The starting design is an antibody Fv modelled against a GGDEF domain-containing protein from Marinitoga. Every structure and outcome here is a computed prediction, and no binding has been measured.

Target: MMDLDKFKKINDAFGHNIGDRILIELSKILRRNLRKIDFVFRWGGDEFLIILPNTNLKSAIKVAHKLKKIILLDKNLKNITASIGLTVYNGENIDEIINIADTALYNSKNSGRNKIFFYQRGEFFESEKHS

Starting design: VH: EVQLVESGAEVKKPGASVKVSCKASGYTLTDSSIHWVRQAPGQRLEWMGWIIFLLGLIKYSQKFQDRVTITRDTSASTAYMELSSLRSEDTAIYYCARGRLDLDSSGVYDISFALEYWGQGTLVTVSS VL: QSALTQPASVSGSPGQSITISCTGTSSDIGHYNYVSWFQQHPGKAPKLMLYDVSKRPSGVSSRFSGSKSGNTASLTISGLQAEDEADYYCSSFTRSHRAVFGGGTKLTVL

Binder residues carry H: or L: for the heavy or light chain, and target residues have no prefix. Numbering is sequential along each chain, rather than by an antibody scheme.

CDR-H3 runs along a target strand, pairing backbone to backbone with Val40 and Arg42. Hydrophobic CDR-H2 residues cover Phe39, Phe41 and the loop residue Trp43, while H:Lys59 reaches Asp95 and Asn99 on a helix. The light chain meets Trp43, Gly44 and Glu47. This is the first working design, the best so far, from which each variant is made and against which it is judged.

What is the expected binding outcome of H:Val108Ser?

Prediction: Probably diminished binding. This CDR-H3 valine rests against Ser27, Val40 and Phe41, whereas serine keeps only Val40. L:His31 also loses its hydrogen bond to Glu47. A small polar side chain seems to fill this largely nonpolar site poorly, and valine stays.

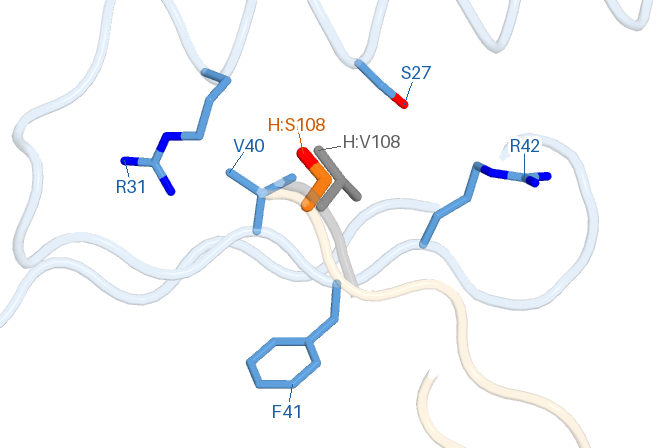
H:Val108Ser near Ser27, Val40 and Phe41, with the old side chain gray, the new one orange and target residues blue. Throughout, dashed lines are the polar contacts of just the one model drawn; only those that persist from model to model count as bonds in the text.

Is the H:Asp110His variant a weaker or stronger partner for the target?

Prediction: Apparently neither. In CDR-H3, histidine still lies against Arg42 but gives up the aspartate's salt bridge. Other contacts come and go, with H:Tyr109 gaining Phe39 and H:Lys59 losing Asp95. The bridge to Arg42 looks dispensable, though the working design keeps aspartate.

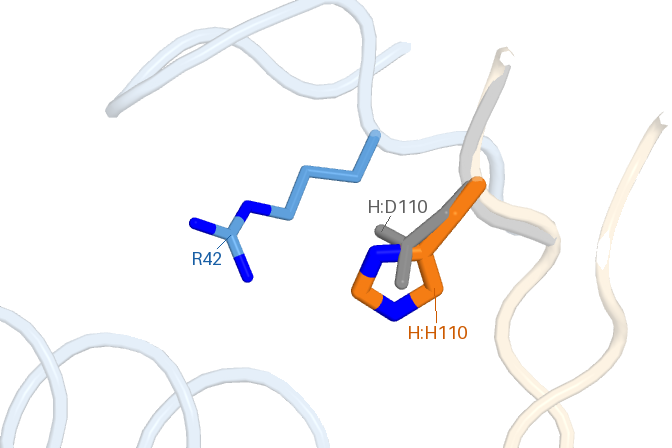
H:Asp110His beside Arg42.

What would you expect H:Leu55Gln with H:Gly107Val to do to the strength of binding, if anything?

Prediction: Probably weaken it. The CDR-H2 leucine covers Phe41, and the CDR-H3 glycine grazes Arg31. The variant cannot be placed reliably, so no new contacts explain the result. A polar amide might suit the aromatic surface poorly, or valine might restrict the loop. Neither is kept.

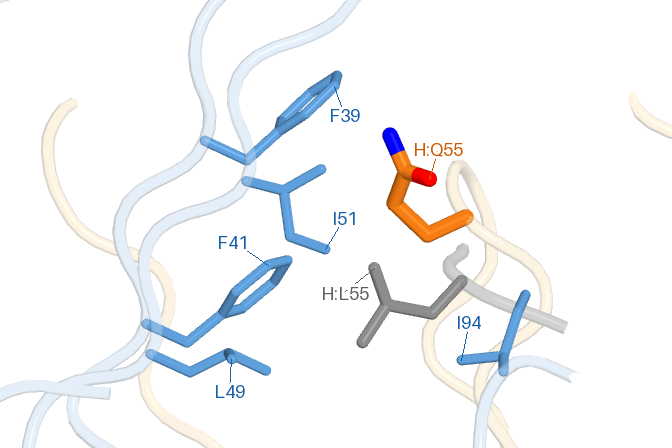
H:Leu55Gln with Phe39, Phe41 and Ile51.

What binding outcome is expected from H:Phe113Tyr?

Prediction: Probably improved binding. The CDR-H3 phenylalanine has no consistent target contact, and tyrosine, with its added hydroxyl, only brushes Trp43. L:His97 gains a hydrogen bond to the Trp43 backbone, but H:Asp110 and H:Ile111 lose their salt bridge and backbone bond, respectively, to Arg42. These contacts do not clearly explain the gain. Tyrosine joins the working design.

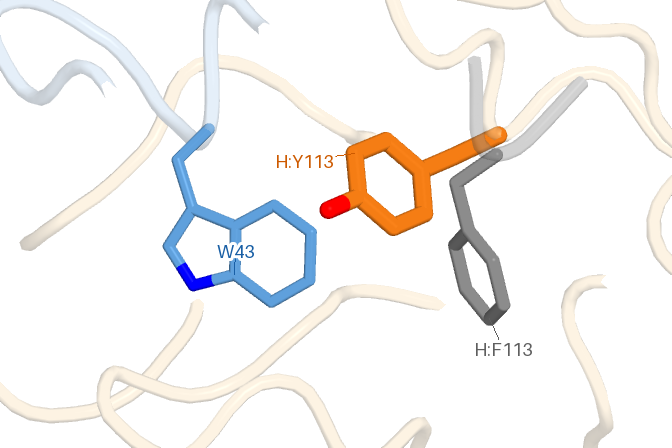
H:Phe113Tyr near Trp43.

Do H:Tyr109Val and H:Tyr113Val together make a weaker or stronger partner?

Prediction: Much weaker, it appears. Valine at H:109 preserves the backbone pairing with Val40 and Arg42 and still touches Phe41, but loses Phe39. At H:113 the faint Trp43 contact disappears. New salt bridges, H:Asp110 to Arg42 and L:Lys55 to Asp20, do not compensate. The rings may support CDR-H3 as well as cover the target, though their shares cannot be separated. Both tyrosines stay.

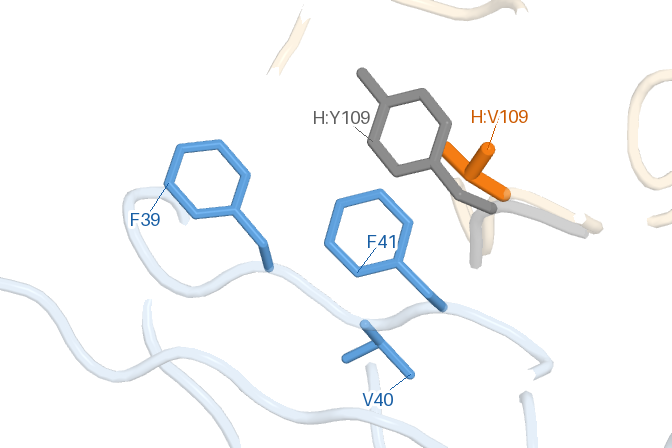
H:Tyr109Val with Phe39, Val40 and Phe41.

What, if anything, would H:Gly107Ser with H:Ile111Leu do to binding strength?

Prediction: Probably weaken it. Serine settles against Arg31, which glycine hardly reaches. Leucine, also in CDR-H3, keeps isoleucine's contact with Trp43 and regains the backbone bond to Arg42. The added contacts leave the decline unexplained, although the loop may need glycine's flexibility or a beta-branched residue at H:111. The pair is dropped.

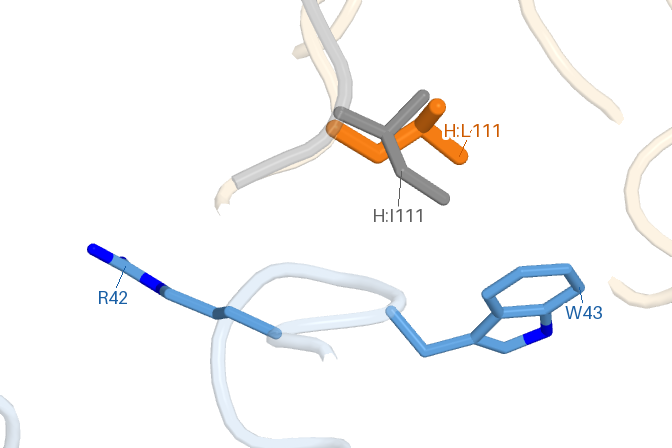
H:Ile111Leu beside Arg42 and Trp43.

What is the expected binding outcome of H:Leu55Ile with H:Gly107Trp?

Prediction: Probably diminished binding. Isoleucine keeps Phe41 but trades leucine's contact with Trp43 for Ile51 and Ile94. Tryptophan leans on Arg31 and bonds to it through its own backbone. Every replacement of H:Gly107 so far accompanies a predicted loss, hinting that glycine suits the loop, but none is tested alone. The working design is unchanged.

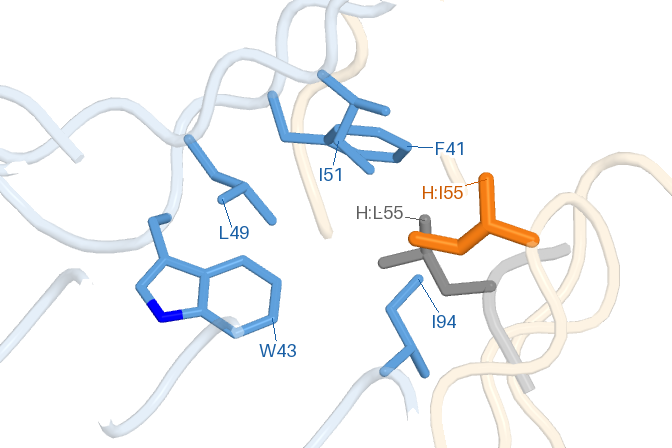
H:Leu55Ile with Phe41, Trp43, Ile51 and Ile94.

Is the L:His97Met variant a weaker or stronger partner?

Prediction: Apparently neither. The CDR-L3 histidine hydrogen-bonds to the side chain and backbone of Trp43. Methionine keeps only the packing, while H:Leu57 gains Phe41 and Ile51. The hydrogen bonds therefore seem replaceable when Trp43 remains covered. Histidine stays for this round.

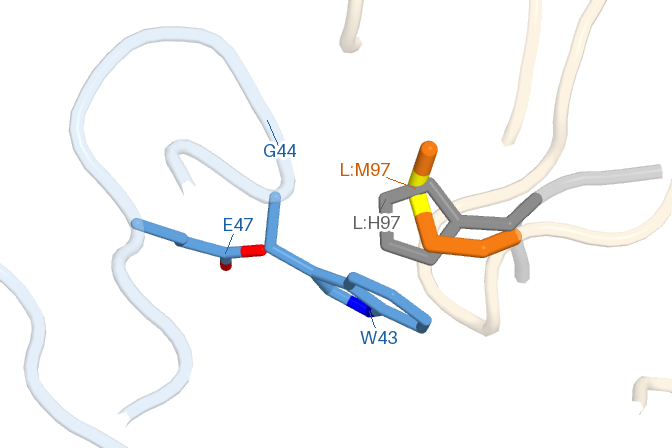
L:His97Met near Trp43, Gly44 and Glu47.

What would you expect H:Ser106Phe with H:Ile111Lys to do to binding?

Prediction: Probably weaken it. At H:106 in CDR-H3, phenylalanine shifts along the target helix, contacting Ile24 and Lys28 in place of Ser27 and Lys28. Lysine gives up isoleucine's packing on Trp43 and only skims it and Arg42. Lost hydrophobic cover and a positive charge near arginine are plausible costs, though phenylalanine may contribute. Neither is retained.

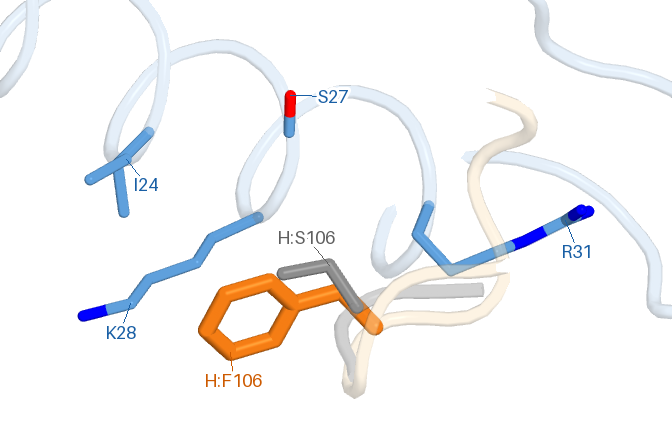
H:Ser106Phe with Ile24, Ser27 and Lys28.

What binding outcome is expected from H:Leu54Trp with H:Leu55Phe?

Prediction: Probably diminished binding. Both CDR-H2 leucines touch Phe41. Tryptophan makes no lasting target contact, while phenylalanine keeps Phe41 and exchanges Trp43 for Phe39. L:His97 also loses its bond to the Trp43 backbone. Together, the rigid rings seem to fit this aromatic patch less well than leucines, which remain.

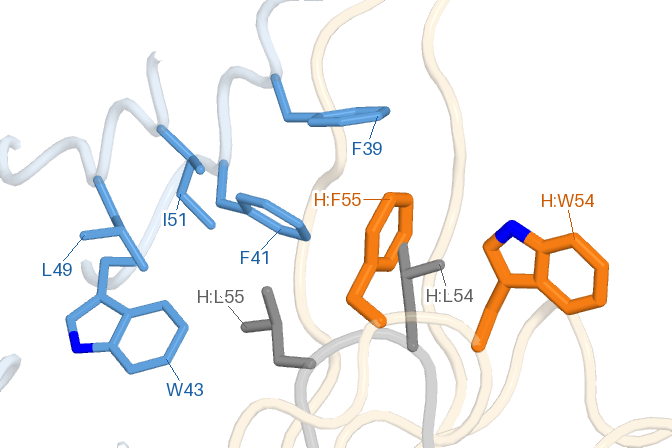
H:Leu54Trp and H:Leu55Phe with Phe39, Phe41 and Trp43.

With H:Tyr113 now present, does H:Val108Ser make a weaker or stronger partner?

Prediction: Weaker, it appears. This time the new serine and H:Ser106 both form hydrogen bonds to Ser27, but the contact with Phe41 is lost again. Across both backgrounds, valine's nonpolar bulk seems worth more than a hydroxyl, and it stays.

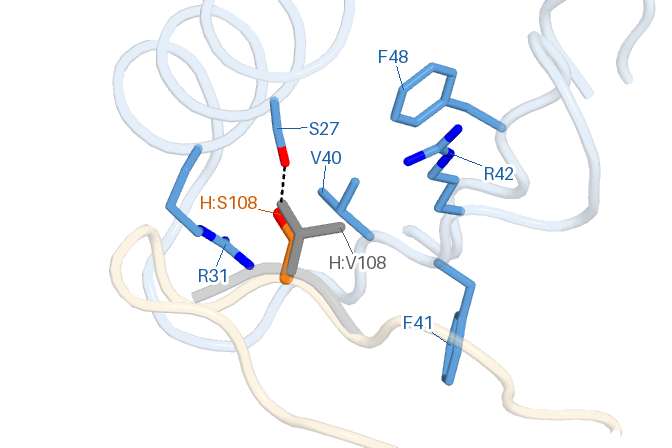
H:Val108Ser with Ser27, Val40 and Phe41.

What, if anything, would H:Lys59Tyr with H:Leu101Met do to binding strength?

Prediction: Probably weaken it. Tyrosine lies against Trp43, giving up lysine's salt bridge to Asp95 and hydrogen bond to Asn99. In CDR-H3, methionine touches Phe41 just as leucine does. The lost polar contacts are the likelier cause, though the pairing prevents proof. Both substitutions are discarded.

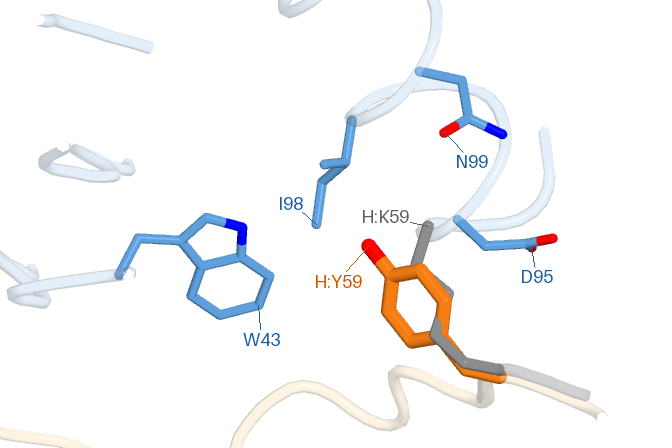
H:Lys59Tyr with Trp43, Asp95 and Asn99.

What is the expected binding outcome of H:Ile111Val with L:His97Lys?

Prediction: Probably improved binding. Valine keeps Trp43, adds Phe41 and restores the backbone bond to Arg42. Lysine loses histidine's hydrogen bond to the Trp43 side chain, but keeps the packing and the bond to its backbone, and adds a salt bridge to Glu47. Its long chain can cover the ring while delivering a charge, which methionine cannot do. Either substitution could supply the gain, and both enter the working design.

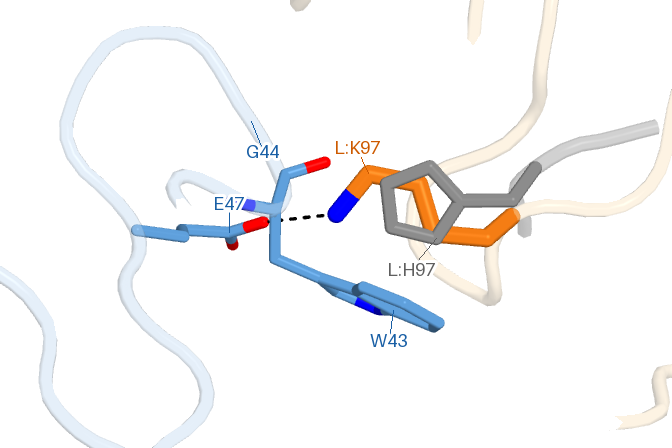
L:His97Lys with Trp43, Gly44 and Glu47.

Do H:Leu101Val and L:His31Arg together make a weaker or stronger partner?

Prediction: Stronger, it appears. Valine preserves leucine's contact with Phe41. In CDR-L1, histidine scarcely reaches Glu47, whereas arginine forms salt bridges with Asp3, Asp46 and Glu47. This acidic cluster plausibly outweighs the like charge of nearby Lys109 and the loss of L:Lys97's bond to the Trp43 backbone, although valine may also help. Both are carried forward.

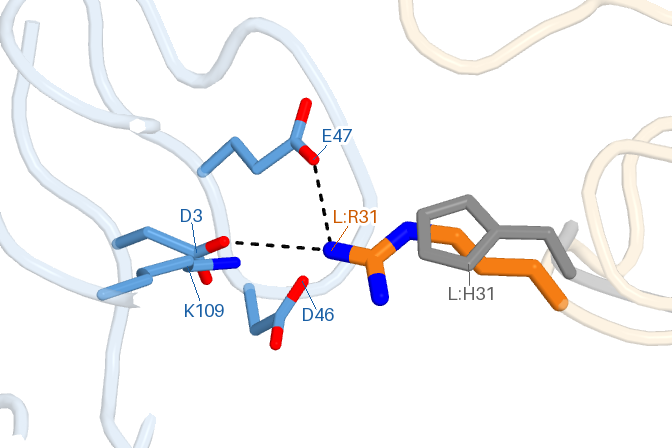
L:His31Arg with Asp3, Asp46, Glu47 and Lys109.

The best design overall carries H:Leu101Val, H:Ile111Val, H:Phe113Tyr, L:His31Arg and L:His97Lys. It is predicted to bind far better than the start, with a confidently modelled interface. In it, H:Tyr113 hydrogen-bonds to the Trp43 backbone, and L:Arg95 forms a salt bridge with Asp102.

Final design: VH: EVQLVESGAEVKKPGASVKVSCKASGYTLTDSSIHWVRQAPGQRLEWMGWIIFLLGLIKYSQKFQDRVTITRDTSASTAYMELSSLRSEDTAIYYCARGRVDLDSSGVYDVSYALEYWGQGTLVTVSS VL: QSALTQPASVSGSPGQSITISCTGTSSDIGRYNYVSWFQQHPGKAPKLMLYDVSKRPSGVSSRFSGSKSGNTASLTISGLQAEDEADYYCSSFTRSKRAVFGGGTKLTVL

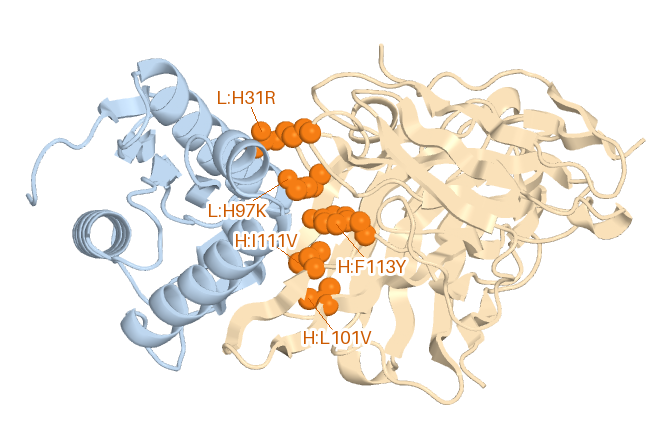
The final complex, with the target pale blue, the binder pale orange and side chains that differ from the start as orange spheres.

The predictions favor a binder that pairs its CDR-H3 backbone with Val40 and Arg42 and covers Phe39, Phe41 and Trp43 with closely fitting side chains. That means leucines at H:54 and H:55, valines at H:101, H:108 and H:111, and tyrosines at H:109 and H:113. Around this core, they favor positive charges facing acids: L:Arg31 toward Asp3, Asp46 and Glu47, L:Lys97 toward Glu47, and H:Lys59 toward Asp95. The salt bridge from H:110 to Arg42 appears optional.

The clearest thing to avoid is serine at H:108, and the largest predicted loss comes from replacing both tyrosines with valine. Rings at H:54 and H:55, lysine at H:111, and replacements of H:Gly107 or H:Lys59 also look unfavorable, though that evidence comes only from paired substitutions.